# Recognition of an N-acetyltransferase Surface by a Helical Minibinder

The target is ribosomal protein S18-alanine N-acetyltransferase from Demequina, an enzyme that acetylates the N-terminal alanine of a ribosomal protein. The sequence shown may be one domain of it.

Target sequence: MSDEGRSEAAPEHRRCLRDMSESQLAWMAERESEIFGAAAWSLKLIQEDYRYGGKRYRVVEVDGEPVAYAVYGYDGDAFHLMNIAVDPDARGARHGKVLMEDFLTEARAERAREVWLEVAVTNTSALALYRSYGFEDVRVRPRYYQPEDVDAIVMRAVVPPAHAG

Starting design, a 77-residue minibinder: MLSLEEEIERLKRIFRERPPSDLEPLEDFIDLVRRHPEVVDDRGLVNAALNSQGRSPERQELLEEFLELAREIKERQ

The site on the target joins three surfaces. Its helices present acidic E32, E48 and D49 beside F36, L45, R51 and Y52. Its strands offer Y74, H80, M82, N83, R139 and R141. Its loops add A39 to S42, G53 to K55, D75 to D77, and R143, Y144 and Q146. The starting binder meets this surface mainly through helices 4 and 5 and the loop between them, with helix 1 near the target's R141.

Structures and outcomes alike are computed, not measured: each effect is inferred by comparing how a structure prediction model scores the interfaces. The starting design is the first baseline.

## 1. P19I/S21H/N51Q/R55W

Relative to the baseline, P19I/S21H/N51Q/R55W is predicted to weaken the association with the target greatly, so the baseline stays. All four positions lie in binder loops. In the baseline, R55 forms a salt bridge with the target's E32, N51 packs on M82 and S21 on Q146. The candidate's pose is too uncertain to show what replaces these contacts, and the cause stays open.

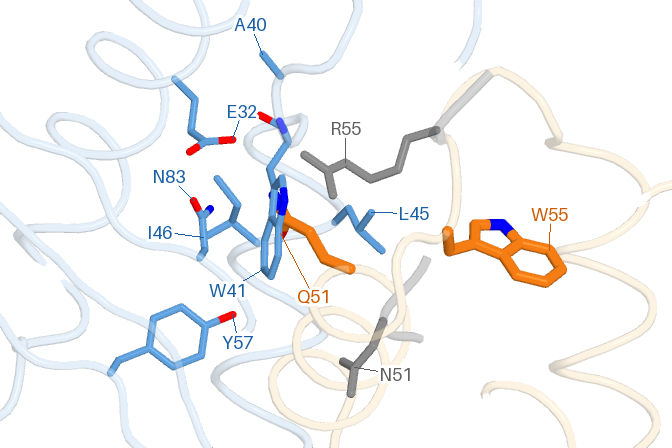
Close-up of R55W and N51Q, laid onto the earlier design's pose, near the target's E32, W41 and N83; old side chains are gray, new ones orange and target residues blue. Each close-up shows one of several predicted models, with close polar atoms joined by dashes; the text follows the consensus of the predictions, so the two can differ.

## 2. Q60F/L67I

Given Q60F/L67I, both in helix 5, the candidate is expected to fall short of the baseline in binding the target; the baseline is kept. Q60 hydrogen-bonds to the target's S42 and packs on L45, while L67 packs on E48 and Y52. The new contacts cannot be read with confidence. Phenylalanine cannot replace the glutamine's hydrogen bond, which may contribute.

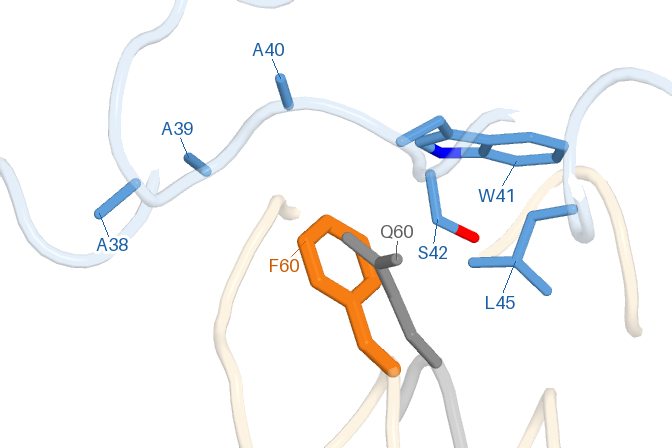
Close-up of Q60F near the target's W41, S42 and L45.

## 3. E17Q/P19N/N51W/A70Y

Relative to the baseline, E17Q/P19N/N51W/A70Y is predicted to bind much worse, and the baseline stands. Only N51, in the loop after helix 4, makes substantial contact beforehand, against the target's M82. E17 in helix 1, P19 in the next loop and A70 in helix 5 sit at the margins. No dependable pose emerges; the added bulk of two aromatic side chains may be hard to fit.

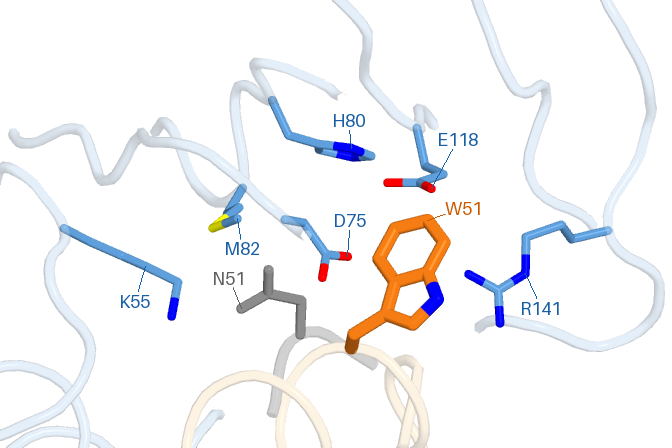
Close-up of N51W near the target's D75, H80 and M82.

## 4. N51H/R55F/F66R/L67Y

The N51H/R55F/F66R/L67Y candidate, modelled in complex with the target, is seemingly a weaker binder, and it is set aside. The first two replacements are in the loop between helices 4 and 5, the others in helix 5. Beforehand, N51 packs on the target's M82, R55 pairs with E32, and F66 and L67 both lie against Y52. The new arrangement is unreliable, so the loss cannot be assigned to one position.

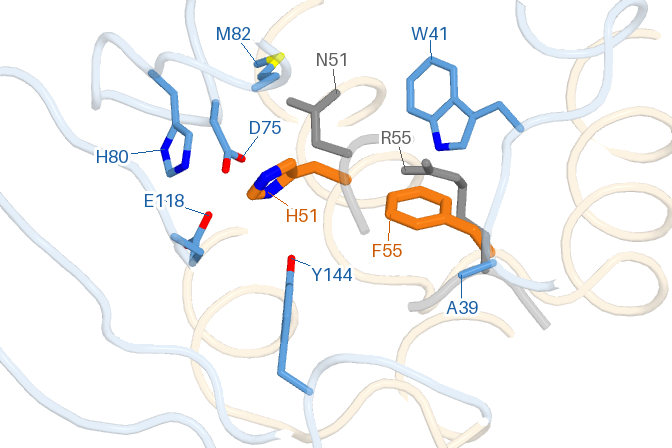
Close-up of R55F and N51H near the target's A39, W41, M82 and Y144.

## 5. G54S/A70E

Relative to the baseline, G54S/A70E is predicted to weaken the association with the target; the baseline remains. Loop residue G54 only grazes the target's Y144, and A70 in helix 5 only grazes Y52. Their new contacts are unclear. A negative charge at position 70 may suit poorly a helix that lies near the target's acidic E48.

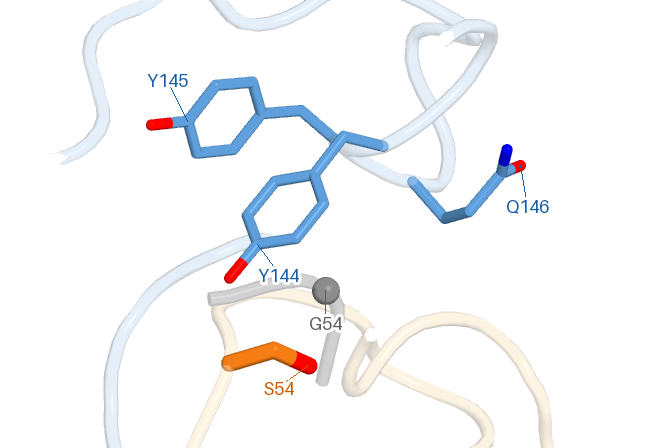
Close-up of G54S near the target's Y144, Y145 and Q146.

## 6. P20W/R55F

Given P20W/R55F, both in loops, the candidate is expected to roughly equal the baseline in binding the target, so it is not carried forward. W20 keeps the proline's packing on the target's Y144. F55 gives up the arginine's salt bridge with E32 and its packing on A39 and W41, but joins W20 against Y144. This aromatic contact may offset the lost charge pairing.

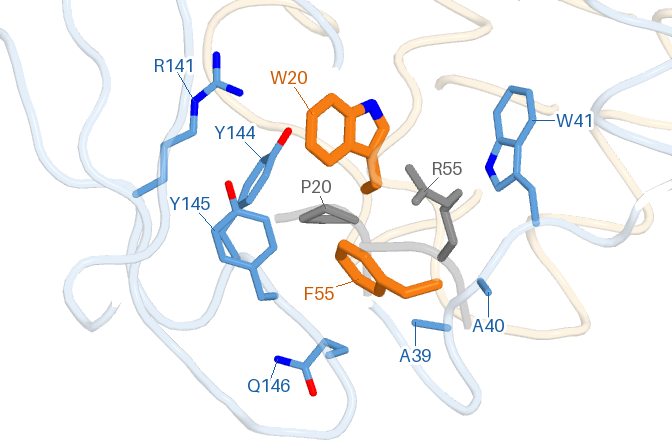
Close-up of R55F and P20W near the target's W41, R141, Y144 and Q146.

## 7. P19Q/P20V/R55W/K74M

Relative to the baseline, P19Q/P20V/R55W/K74M is expected to bind much worse; the baseline stays. P20 and R55, both in loops, are the established contacts, to the target's Y144 and to E32, A39 and W41 respectively. P19, also in a loop, and K74, late in helix 5, contribute little. Without a trustworthy pose, the contacts do not explain the drop.

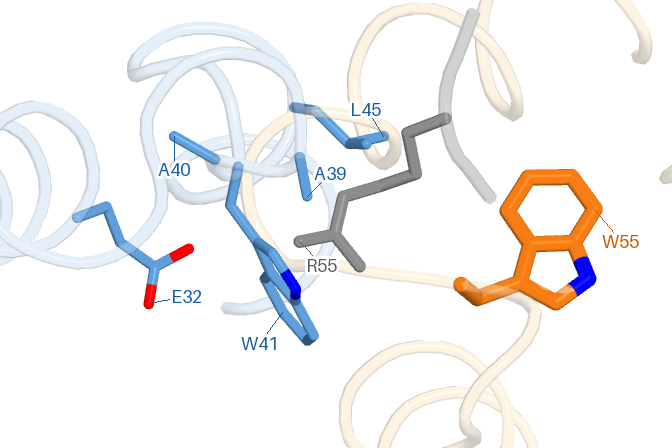
Close-up of R55W, laid onto the earlier design's pose, near the target's E32, A39 and W41.

## 8. E17P/P20A/V40I/F66H

The E17P/P20A/V40I/F66H candidate, modelled in complex with the target, is seemingly a weaker binder, and the baseline holds. E17 is in helix 1, P20 in a loop, V40 in helix 3 and F66 in helix 5. P20 packs on the target's Y144 and F66 on Y52, to which V40's backbone also hydrogen-bonds. The new contacts are unresolved, but proline tends to disrupt a helix, a possible cost at position 17.

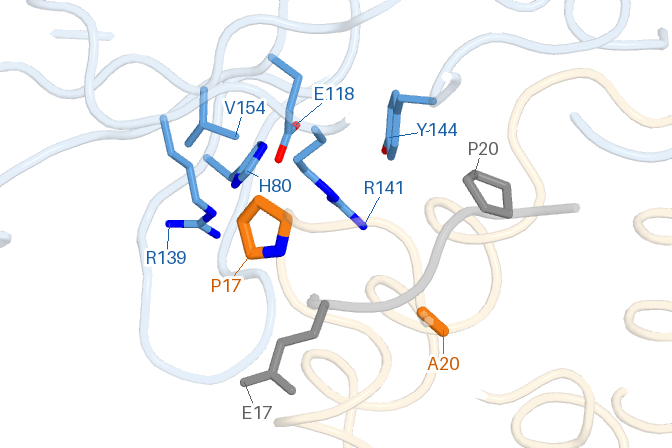
Close-up of E17P and P20A, laid onto the earlier design's pose, near the target's R139, R141 and Y144.

## 9. R43Y/E68R

Relative to the baseline, R43Y/E68R is predicted to strengthen the association with the target greatly, and this candidate becomes the new baseline. In helix 4, R43 hydrogen-bonds to the backbone of the target's G53 and packs on G54; Y43 instead packs on Y52 and G54. In helix 5, position 68 has no steady contact before or after. Elsewhere, K12 gains a salt bridge with D77. Aromatic packing on Y52 may help, though the two replacements are not separated.

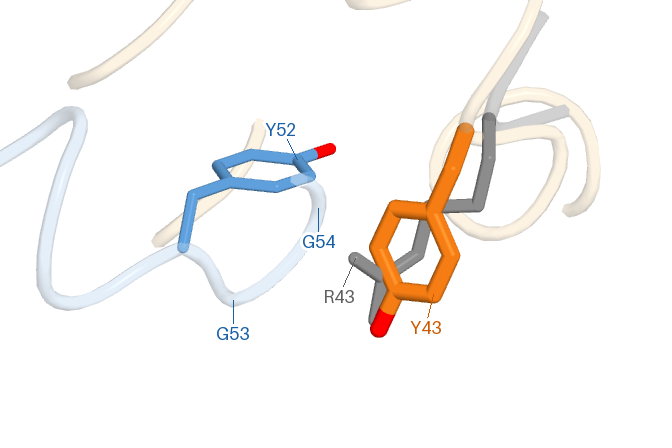
Close-up of R43Y near the target's Y52, G53 and G54.

## 10. R16L/N47E/R55A/K74I

Given R16L/N47E/R55A/K74I, the candidate is expected to fall far short of the baseline in binding the target, so the baseline from trial 9 stays. In helix 4, N47 hydrogen-bonds to the backbone of the target's G54 and Y74. R55, in its loop, packs on A39, and K74 in helix 5 packs on Y52; R16 in helix 1 has only slight contact. The new pose is uncertain, but losing N47's hydrogen bonds may matter.

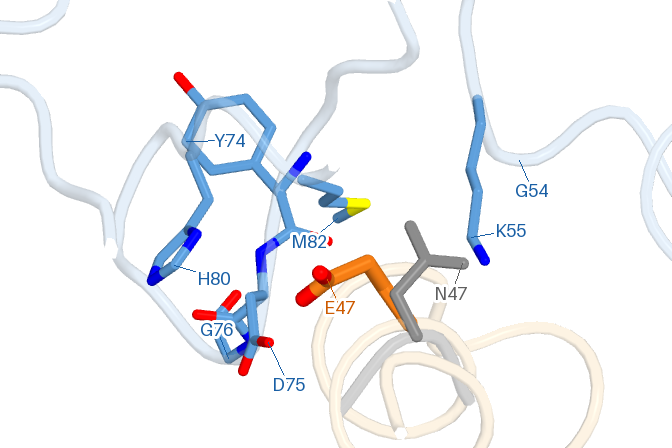
Close-up of N47E, laid onto the earlier design's pose, near the target's G54, K55, Y74 and M82.

## 11. P25A/Y43P/N47F/Q53F

Relative to the baseline, P25A/Y43P/N47F/Q53F is predicted to bind worse and is not adopted. P25, in helix 2, has no steady contact either way. In helix 4, P43 loses the tyrosine's packing on the target's Y52 and G54, and F47 trades hydrogen bonds for packing on D75. Loop residue F53 loses contact with Y144 and Y145. The whole pose shifts, and K12's salt bridge with D77 disappears. The lost polar and aromatic contacts may share the blame.

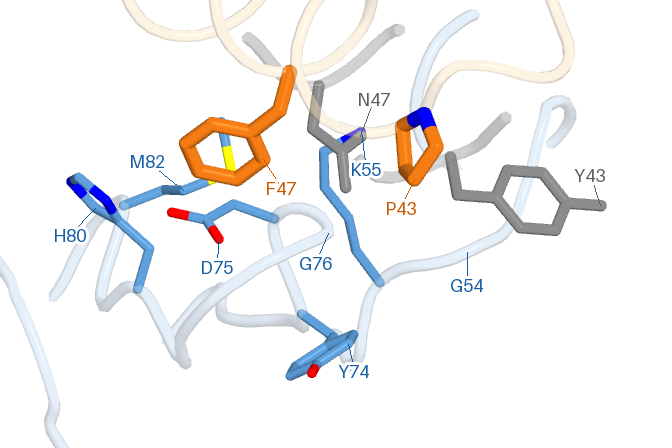
Close-up of N47F and Y43P near the target's G54, K55, Y74 and D75.

## 12. K12R/L50T/Q53R/G54P

The K12R/L50T/Q53R/G54P candidate, modelled in complex with the target, is seemingly a stronger binder, and it becomes the baseline. Loop residue R53 leaves Y144 and Y145 for a salt bridge with the target's E32, a hydrogen bond to N83 and packing on F36 and A39. Next to it, P54 gains packing on A40 and W41. In helix 4, T50 hydrogen-bonds to K55, while in helix 1 R12 loses the lysine's salt bridge with D77. Opposite charges at R53 and E32 may help, but the four replacements come together.

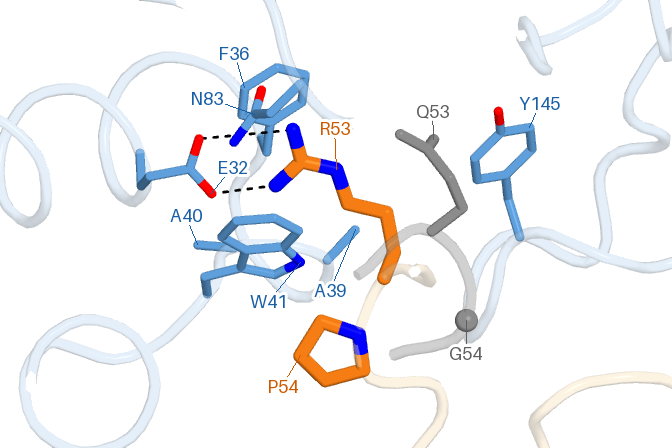
Close-up of Q53R and G54P near the target's E32, F36, W41 and N83.

## 13. P20W/P54D/R68G/R71Y

Relative to the baseline, P20W/P54D/R68G/R71Y is predicted to weaken the association with the target; the baseline from trial 12 stays. In the loops, W20 moves from the target's Y144 to Q146, and D54 exchanges A40 and W41 for Q146. In helix 5, R68 and R71 both contact E48, R71 through a salt bridge; neither G68 nor Y71 keeps a steady contact. Losing positive charge beside E48 may be part of the cost.

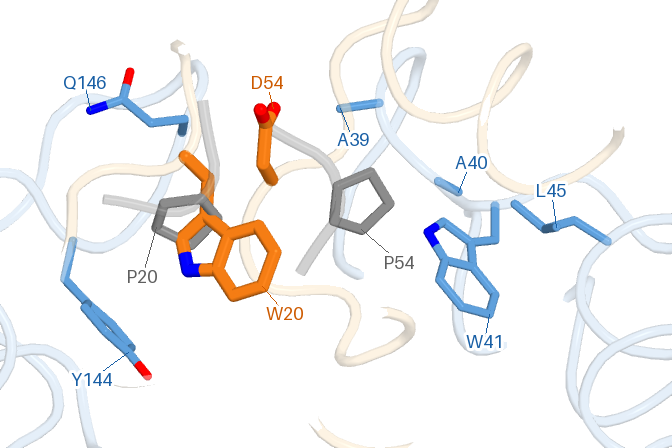
Close-up of P54D and P20W near the target's A40, W41, Y144 and Q146.

## 14. F15N/R16E/E17M/D42H

Given F15N/R16E/E17M/D42H, the candidate is expected to fall short of the baseline in binding the target, and it is dropped. The first three replacements are in helix 1. R16 forms a salt bridge with the target's D77 and a backbone hydrogen bond to R141; E16 keeps only marginal contacts. Positions 15, 17 and 42, the last in a loop, have little contact before or after. Reversing the charge opposite D77 is a likely contributor.

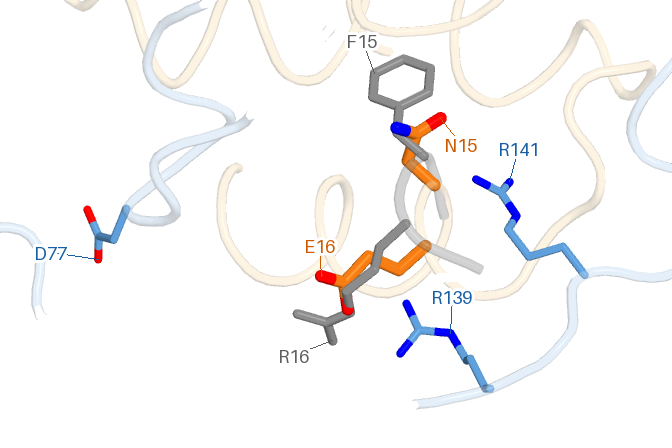
Close-up of R16E and F15N near the target's D77, R139 and R141.

## 15. R18E/V40E/A48K/N51K

Relative to the baseline, R18E/V40E/A48K/N51K is expected to bind much worse, so the baseline stays. Loop residue 18 merely grazes the target's R141 in both forms. K48 in helix 4 and K51 in the next loop gain contacts with D75, including a salt bridge from K51. In helix 3, E40 loses V40's backbone hydrogen bond to Y52, and N47 no longer bonds to K55. The new charge pairing evidently does not make up for the whole change.

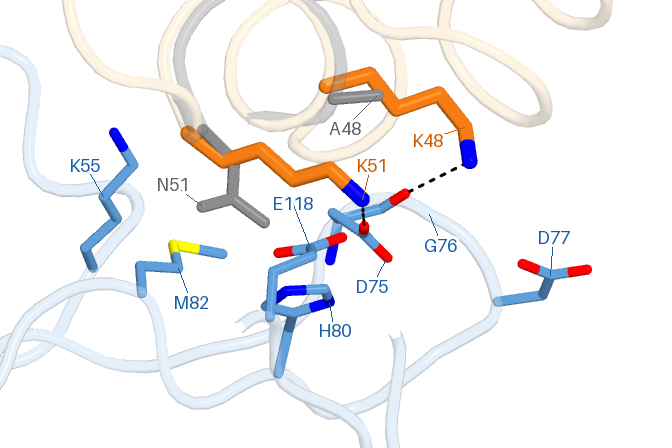
Close-up of N51K and A48K near the target's K55, D75, H80 and M82.

## 16. S21D/Y43P/N47F/R53F

The S21D/Y43P/N47F/R53F candidate, modelled in complex with the target, is seemingly a much weaker binder, and the baseline is unchanged. Loop residue D21 gains a salt bridge with the target's R143. In helix 4, P43 loses the tyrosine's packing on Y52, while F47 packs broadly around K55 and D75 but gives up the asparagine's hydrogen bonds. F53, in the loop, loses the arginine's links to E32 and N83. Those lost polar contacts may outweigh the added packing.

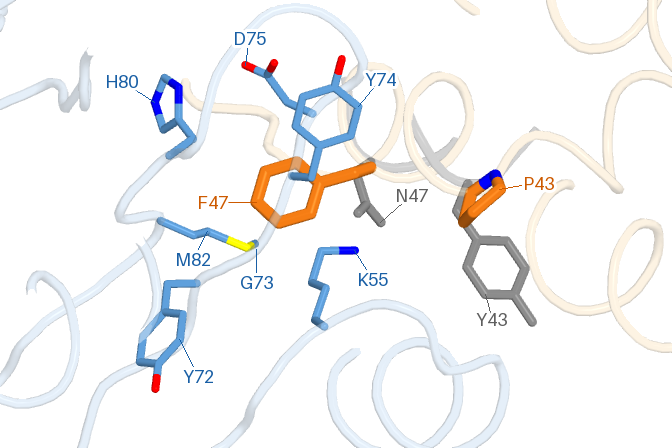
Close-up of N47F and Y43P near the target's K55, Y74, D75 and M82.

## The best design and what the site wants

The best design is the candidate from trial 12, which carries K12R/R43Y/L50T/Q53R/G54P/E68R and is predicted to bind far better than the start.

Final design: MLSLEEEIERLRRIFRERPPSDLEPLEDFIDLVRRHPEVVDDYGLVNAATNSRPRSPERQELLEEFLRLAREIKERQ

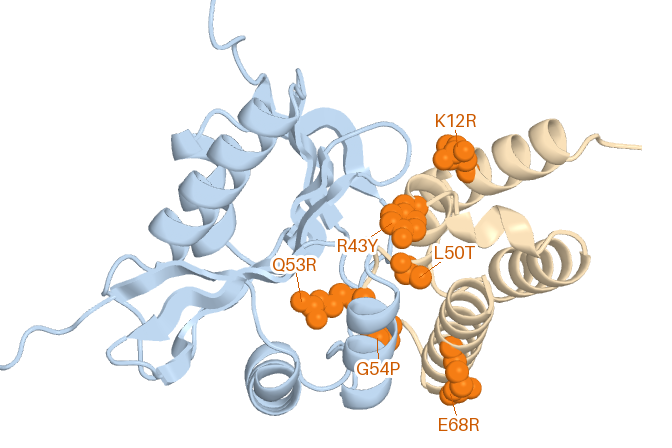
The whole final complex, with the target in pale blue, the binder in pale orange and the side chains that differ from the start as orange spheres.

The predictions favor a binder that matches its helix 4, the following loop and helix 5 to the target's mixed surface. Position 43 favors an aromatic side chain against Y52 and G54; proline there appears only in weaker candidates. Position 47 favors asparagine, whose hydrogen bonds reach G54, Y74 and K55; neither glutamate nor phenylalanine appears in a successful combination. Arginine suits position 53, facing E32 and N83, and proline suits position 54, against A40 and W41, though both arrived with other replacements.

Positive charge seems useful at position 16, facing D77, and at 68 and 71, near E48. Asparagine at 51 and valine at 40 are best left alone, since every replacement tried there sits in a weaker candidate. Position 55 is less clear: phenylalanine is tolerated in one combination but not another.

The predictions advise against negative charge facing the target's acids, and against trading specific hydrogen bonds for greasy bulk. New contacts alone are no guarantee: candidates 15 and 16 each gain a salt bridge yet are predicted to bind much worse. Because most replacements were tested in groups, these remain preferences, not proven rules.